# Fitting a nanobody to a Bacillus hydrolase

This site on a Bacillus hydrolase poses a mixed chemical problem. Helices present aromatic rings among charged side chains, while a short strand offers backbone hydrogen bonds. A binder has to cover the nonpolar surface while compensating the polar groups it takes out of water.

Target sequence: MDNDLQKKIDILGLKVMDEKAYNKYLEPYKKENNKAGIDVDRFKYYKLYGEHHVLYSMEYLERTSMEELLEKDKNNYSFFVKE

Starting nanobody: EVQLVESGGGLVQPGGSLRLSCAASGRTSSIDTMAWFRQAPGQEREFVAGISRSGRFTLYADSVRGRFTNSRDNSKNTLYLQMNSLRAEDTAVYYCAAILRGGIGGLFGLGNYQYWGQGTLVTVSS

Predicted complex (target, then binder):
């Protein structure tokens, strides 16, 4: 529900995808992702890990448990910050 | 731009092994994380294995952990996937994917990878 989704956003520290972030980080790769059947416009949230922007869709956040999201957050930190 | 080309797919019996390669070309010095994904007919692409820029960190999907080994040779700009103890459910087209330094990056989401190969077919059948 909205409260559960907002809790995930808050705990993970996700940012809302705005026009500046979209134009800088997603737009240049839209063509390649479309080839893979991925509509990048669905990604409404993101988080910075060092220099990297990890994307989150509302659908993914809704279907994925908080426990799994936190586990993936730790892995992203290792790959993009501790590396 | 970066181009990725997979090779090494083929037909193998259950319990067999294959080694996949992904050769990167173009602006390869900008490549950060690389990964393997796979897609069975009628299924979404799913994460198989990821490896960090230096190769220091690796991550595997639960379904392949212990059977597949992801590695990279940065001097050759090549990513490898050693697949052992293959099962029928491993049958899929295997794709190589890459994230650039300082770009969009995420290990599991398809929209977090900027470059993709064309795929190589692995068939595990008696």
């Amino acid at each position: 529900m909205d409260n559960d989704l907002q809790k995930k956003i808050d705990i993970l520290g996700l940012k809302v995808m705005d026009e500046k972030a979209y134009n800088k980080y997603l737009e240049p790769y839209k063509k390649e992702n479309n080839k893979a059947g991925i509509d990048v416009d669905r990604f409404k949230y993101y988080k910075l890990y060092g220099e990297h922007h990890v994307l989150y869709s509302m659908e993914y956040l809704e279907r994925t448990s908080m426990e799994e999201l936190l586990e993936k957050d730790k892995n992203n930190y290792s790959f993009f910050v501790k590396e | 731009e970066v181009q990725l080309v997979e090779s090494g797919g083929g037909l193998v019996q259950p319990g067999g092994s294959l080694r996949l390669s992904c050769a990167a070309s173009g602006r390869t010095s900008s490549i950060d994380t690389m990964a393997w994904f796979r897609q069975a007919p009628g299924q979404e692409r799913e994460f198989v294995a990821g490896i960090s820029r230096s190769g220091r960190f690796t991550l595997y999907a639960d379904s392949v952990r212990g059977r597949f080994t992801n590695s990279r040779d940065n001097s050759k700009n090549t990513l490898y996937l050693q697949m052992n103890s293959l099962r029928a459910e491993d049958t899929a087209v295997y794709y190589c994917a890459a994230i650039l330094r300082g770009g969009i990056g995420g290990l599991f989401g398809l929209g977090n990878y900027q470059y993709w190969g064309q795929g190589t077919l692995v068939t595990v059948s008696s």

All structures and binding effects here are computed rather than measured. Numbering is sequential along each chain and follows no antibody scheme. Every replacement is in the binder, and each candidate is compared with the parent sequence, the best design so far.

## 1. F108D

F108 in CDR3 rests against target K72. When F108D is applied, predicted binding stays about the same, so the parent sequence stands. The aspartate forms a salt bridge with K72, which may only repay the loss of the ring.

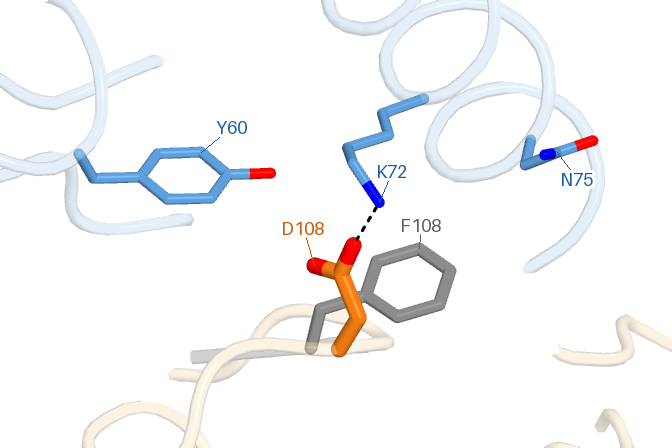
F108D beside target Y60, K72 and N75, with the old side chain gray, the new one orange and target residues blue. These views use one predicted model apiece and draw its polar contacts as dashes; only those that persist from model to model count as bonds in the text.

## 2. L100R, G102R and F108D

In CDR3, the L100 backbone hydrogen-bonds to target H52, G102 grazes target E51 and H52, and F108 meets target K72. The model says these replacements strengthen the interface, and all three are carried forward.

R100, R102 and D108 form salt bridges with target E32, E51 and K72, respectively, and both arginine residues also contact target Y29. Since F108D alone is neutral, matching arginines to target acids probably helps, though their contributions cannot be separated.

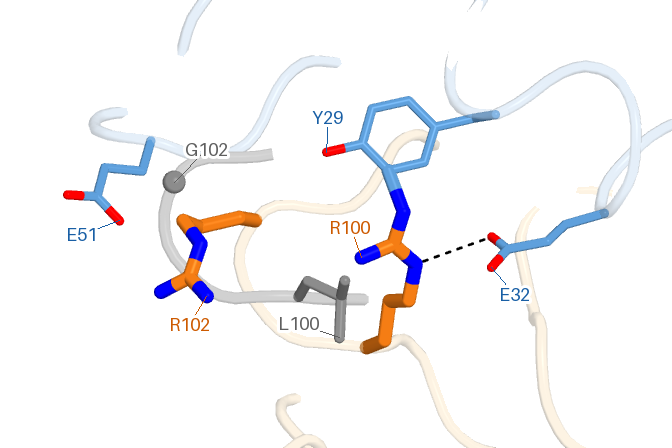
G102R and L100R with target Y29, E32 and E51.

## 3. L59I

L59 in CDR2 lies against target F79. Modelling L59I suggests essentially unchanged binding, and leucine stays. Isoleucine touches target N75 and F79, so either branching pattern seems to fit.

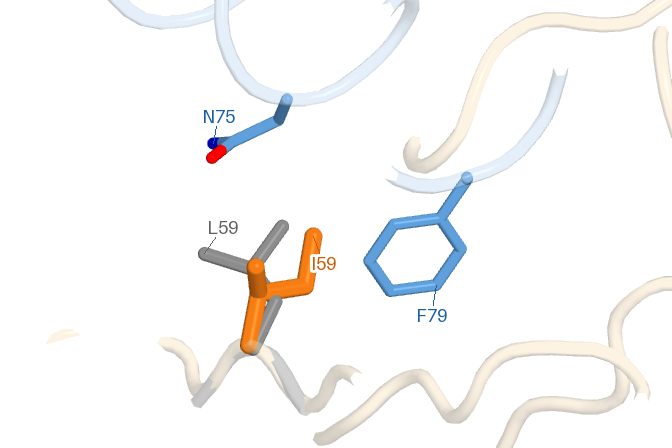
L59I beside target N75 and F79.

## 4. F57N, I99L and R100W

F57 covers target S78, F79 and K82, and I99 brushes target H52 and F80. R100 touches target Y29 and pairs with target E32. The variant's predicted affinity comes out far behind the parent sequence, which is retained.

No reliable bound structure emerges. Losing both an aromatic contact and a salt bridge could explain the result, but no replacement is isolated.

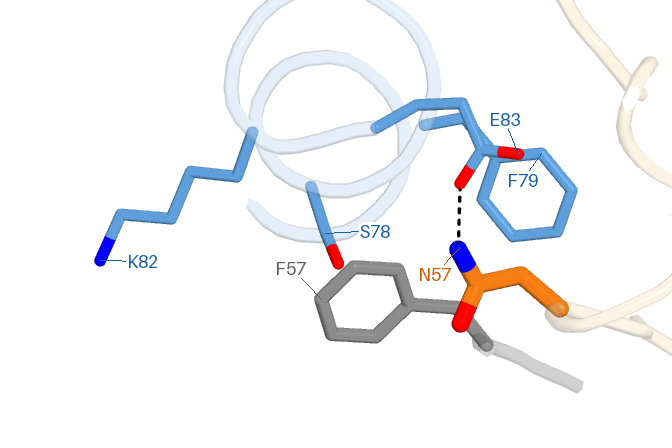
F57N with target S78, F79, K82 and E83.

## 5. G111W and N112D

In CDR3, G111 lightly touches target N33 and I38, and N112 grazes that same isoleucine. The pair is predicted to enhance affinity and joins the parent sequence.

W111 settles against target I38, while D112 has no consistent partner. Added nonpolar burial is a plausible reason, although the new charge may also contribute.

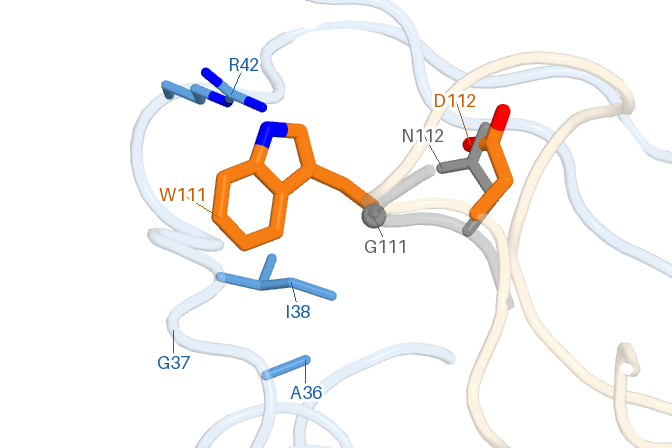
G111W and N112D near target A36, G37, I38 and R42.

## 6. T33N

T33 in CDR1 sits against target F79. With T33N, binding is expected to weaken sharply, so threonine stays. The binder cannot be placed with confidence. Threonine's compact shape and methyl group probably suit the aromatic surface better than a polar amide does.

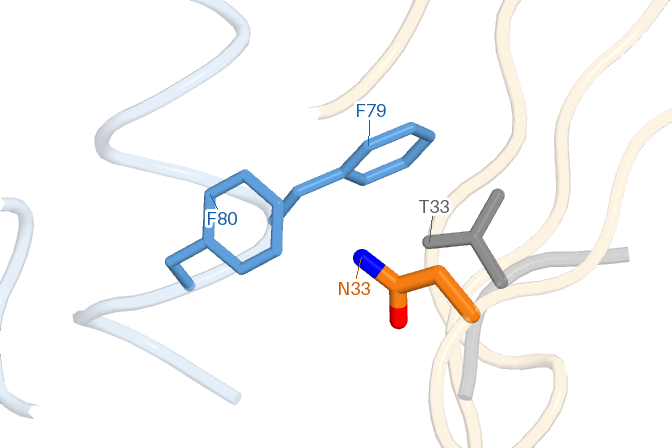
T33N beside target F79 and F80.

## 7. G105L

G105 in CDR3 hydrogen-bonds to target H53, backbone to backbone. The model says G105L strengthens the interface, and it is carried forward.

Leucine keeps that bond and nestles among target H52, V54, N76 and F80, apparently filling space that glycine cannot. The binder also shifts: G106 pairs with the backbone of target L55, and L107 leaves target N75, F79 and F80 for target Y29 and F43. This rearrangement may share in the gain.

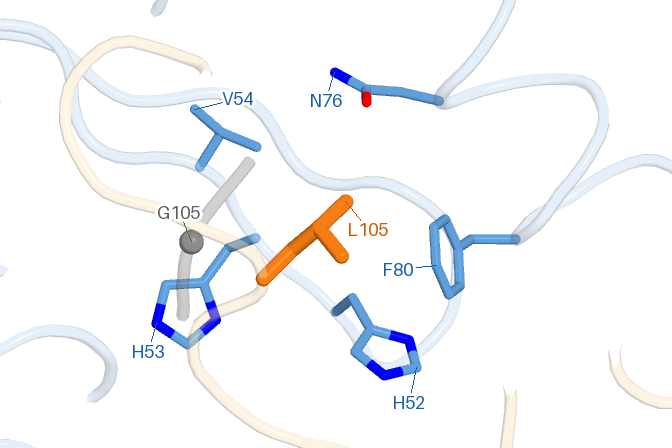
G105L among target H52, H53, V54, N76 and F80.

## 8. G109D

G109 in CDR3 skims target V54, L55, Y60 and K72. Modelling G109D suggests much poorer binding, and it is set aside.

Aspartate finds no steady partner, and the binder moves, breaking the backbone pairing of G103 with target H53. The loop may need glycine's small size or flexibility here.

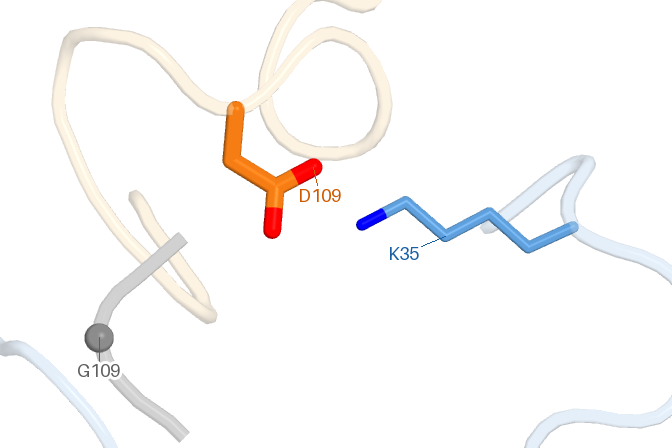
G109D near target K35, with the old binder laid onto the new pose.

## 9. R101P, I104P and L105G

In CDR3, R101 grazes target E51 and H52, I104 leans on target Y29, and L105 contacts target H52, V54, N76 and F80. Predicted affinity comes out behind the parent sequence, which stands.

P101 makes a backbone hydrogen bond to target H52, and P104 touches target Y29 and H53. G105 keeps only its backbone bond to target H53. Undoing the favorable leucine likely contributes, while the prolines' effects remain unresolved.

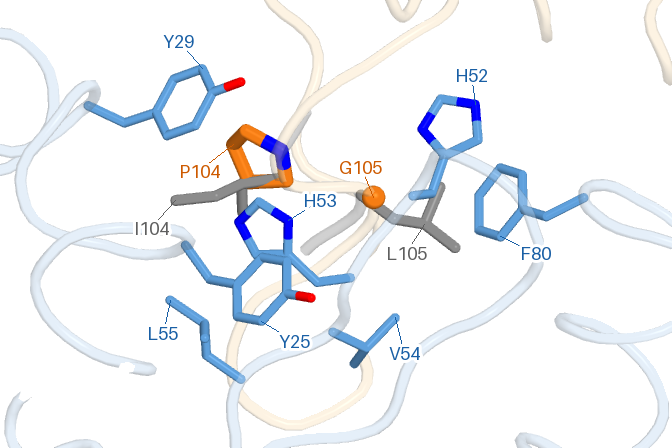
L105G and I104P with target Y29, H52, H53, V54 and F80.

## 10. R53K and R56K

In CDR2, R53 rests on target E83, which R56 only brushes. The pair is computed to be affinity-neutral and is not adopted. K53 preserves the contact and K56 remains peripheral, suggesting that neither position specifically needs arginine.

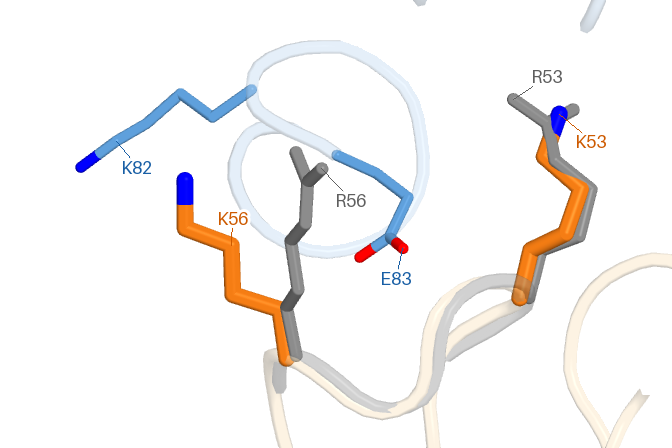
R53K and R56K beside target K82 and E83.

## 11. F57L

F57 lies across target S78, F79 and K82. When F57L is applied, predicted binding persists largely unchanged, and phenylalanine stays. Leucine covers target S78, F79 and E83, so a sizeable nonpolar side chain appears sufficient without a ring.

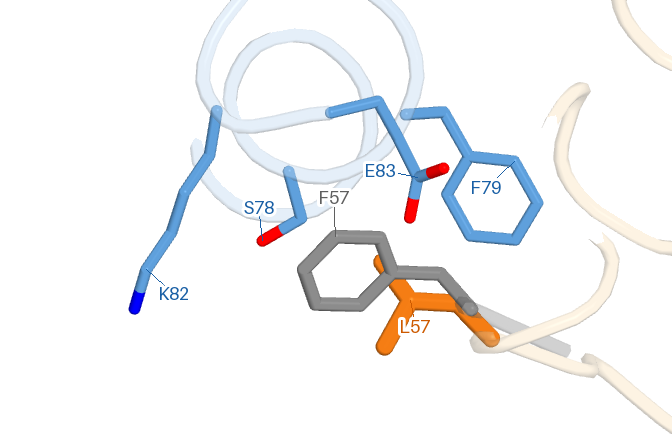
F57L with target S78, F79, K82 and E83.

## 12. R56D

R56 makes only glancing contact with target E83. The model says R56D leaves interface strength about the same, and the parent sequence stands. Aspartate has no lasting target contact, and tolerance of a reversed charge suggests that this position contributes little.

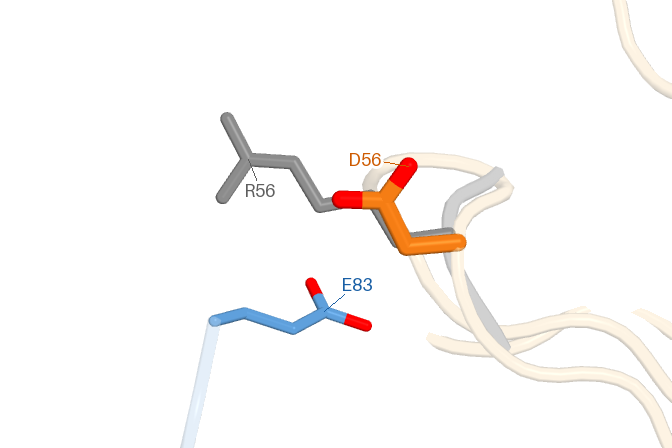
R56D near target E83.

## 13. G50S, F57T and G106D

G50 grazes target F79, F57 covers target S78, F79 and K82, and G106 pairs with the backbone of target L55. Modelling suggests far poorer binding, and none of the replacements is kept.

S50 and T57 touch target F79, and T57 hydrogen-bonds to target E83. D106 meets target F43 but loses the backbone pairing. That loss, a charge beside an aromatic ring, or the smaller side chain at 57 could each be costly.

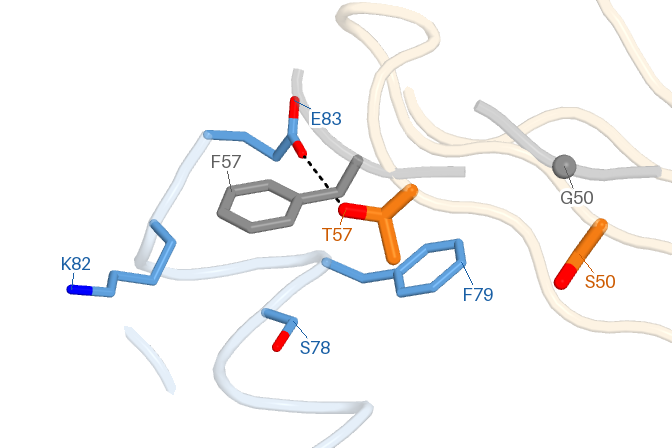
F57T and G50S with target S78, F79, K82 and E83.

## 14. G103R and L105D

G103 bonds to the backbones of target E51 and H53, while L105 sits among target H52, V54, N76 and F80. Computed affinity falls far behind the parent sequence, and both replacements are dropped.

The prediction yields no trustworthy arrangement. Arginine may crowd the strand, and aspartate would bring charge into a largely nonpolar space.

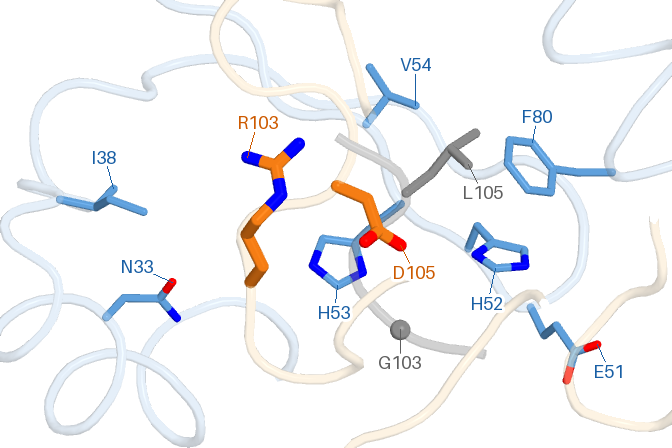
L105D and G103R with target E51, H52, H53, V54 and F80.

## 15. R53N, L105F and D112N

R53 touches target E83, L105 lies between the target strand and target F80, and D112 now forms a salt bridge with target K35. The combination is predicted to reduce affinity greatly and is discarded.

The binder shifts, with F105 moving to target N33, F43 and L55. Positions 105 and 106 lose their backbone pairing, the salt bridge disappears, and N53 scarcely reaches target E83. The ring may be too bulky for leucine's place, though the other replacements confound this reading.

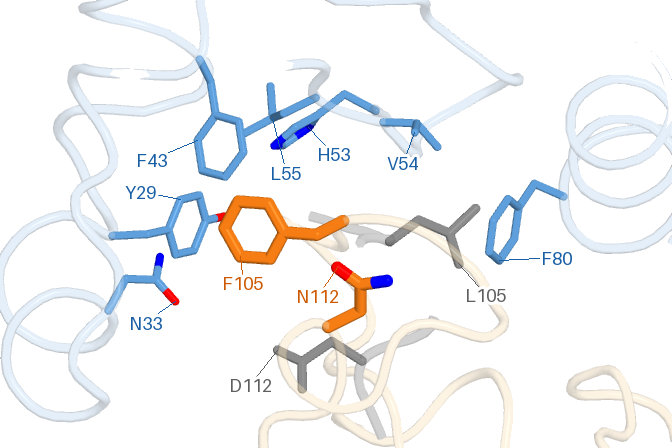
L105F and D112N with target N33, F43, H53, L55 and F80.

## 16. T33E, R100L and I104V

T33 contacts target F79 and F80, R100 bonds to target E32 and H52, and I104 rests on target Y29. With these replacements, binding is expected to weaken severely, so none is retained.

No dependable complex is predicted. Possible causes include an acid facing aromatic rings, a lost salt bridge and valine's shorter reach.

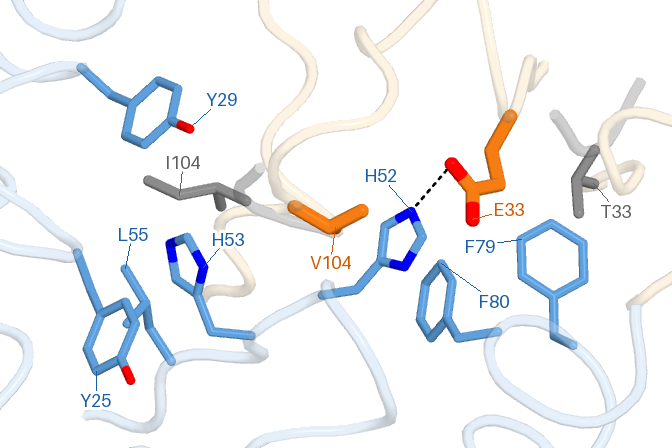
I104V and T33E with target Y25, Y29, F79 and F80.

## 17. I51D

I51 in CDR2 hardly reaches target F79. The model says I51D greatly weakens the interface, and isoleucine stays. The binder's placement is uncertain, and the contacts do not explain the loss. This position usually faces a nanobody's core, so a charge might disturb the fold.

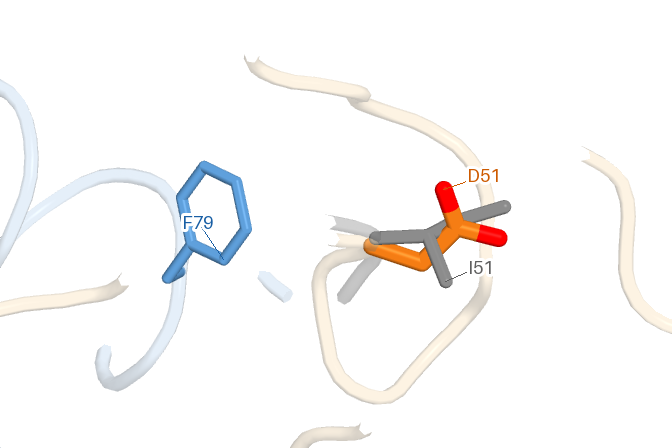
I51D near target F79, with the variant laid onto the earlier design's pose.

## 18. G50H and S52T

In CDR2, G50 skims target F79, while S52 touches that ring and hydrogen-bonds to target E83. Modelling the pair suggests poorer binding, and the parent sequence stands.

H50 contacts target F79 and T52 keeps serine's interactions, but F57 loses target S78 and K82, and R53 loses target E83. The added bulk may displace these neighbors.

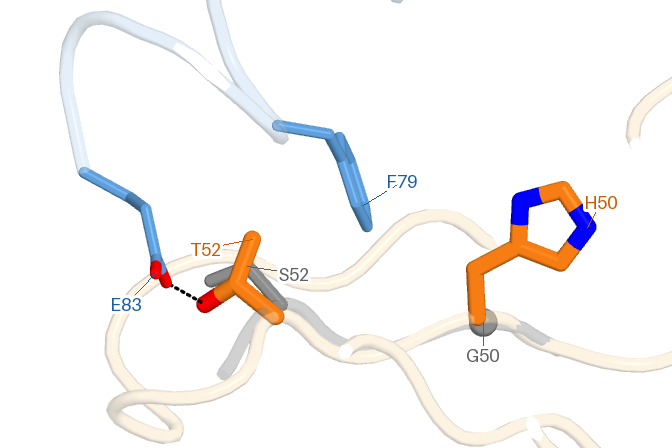
S52T and G50H beside target F79 and E83.

## 19. G55D and I104E

G55 in CDR2 brushes target E83, and I104 lies against target Y29. Predicted affinity comes out far behind the parent sequence, and neither replacement is adopted.

The bound geometry is unresolved. D55 might repel target E83 or strain its own turn, while E104 gives up a nonpolar partner for the tyrosine.

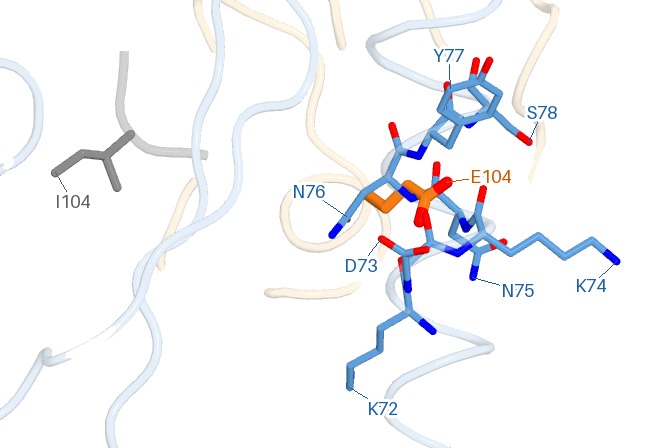
I104E with target residues K72 through S78, with the variant laid onto the earlier design's pose.

## What this target asks of a binder

The best design is candidate 7, which carries L100R, G102R, G105L, F108D, G111W and N112D. Its predicted binding is far better than the starting nanobody's, with moderate confidence in the interface.

Final sequence: EVQLVESGGGLVQPGGSLRLSCAASGRTSSIDTMAWFRQAPGQEREFVAGISRSGRFTLYADSVRGRFTNSRDNSKNTLYLQMNSLRAEDTAVYYCAAIRRRGILGLDGLWDYQYWGQGTLVTVSS

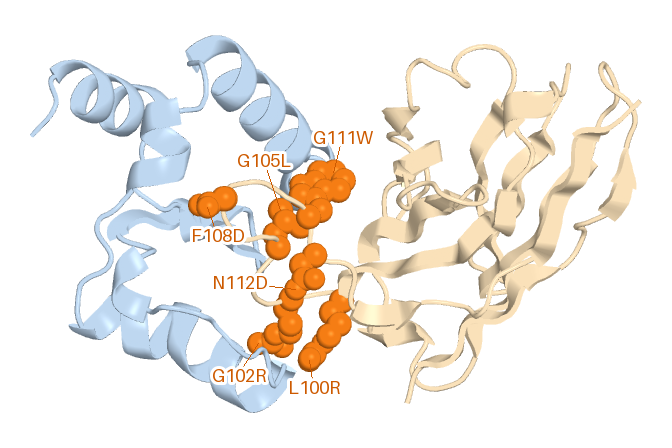
The final complex, with the target pale blue, the binder pale orange and side chains that differ from the start as orange spheres.

The predictions favor a CDR3 that pairs its backbone with target E51, H53 and L55 through G103, L105, G106 and D108. Leucine at 105 is the one gain isolated by a single replacement. Nearby, nonpolar I104 and L107 cover target Y29.

Target F79 and F80 form a second anchor, with T33 and W111 touching both in the final model. On F79, the predictions accept phenylalanine or leucine at binder position 57, and leucine or isoleucine at 59. Small polar S52 and S54 hydrogen-bond to target E83.

Around these patches, the favored design matches charges: R100, R102, D108 and D112 pair with target E32, E51, R42 and K35, respectively. A new salt bridge alone, however, need not improve predicted binding.

The predictions disfavor T33N, I51D and G109D individually. With less certainty, since the replacements come in groups, they also argue against acids at binder positions 104 through 106, a ring at 105, and extra bulk at 50 or 103.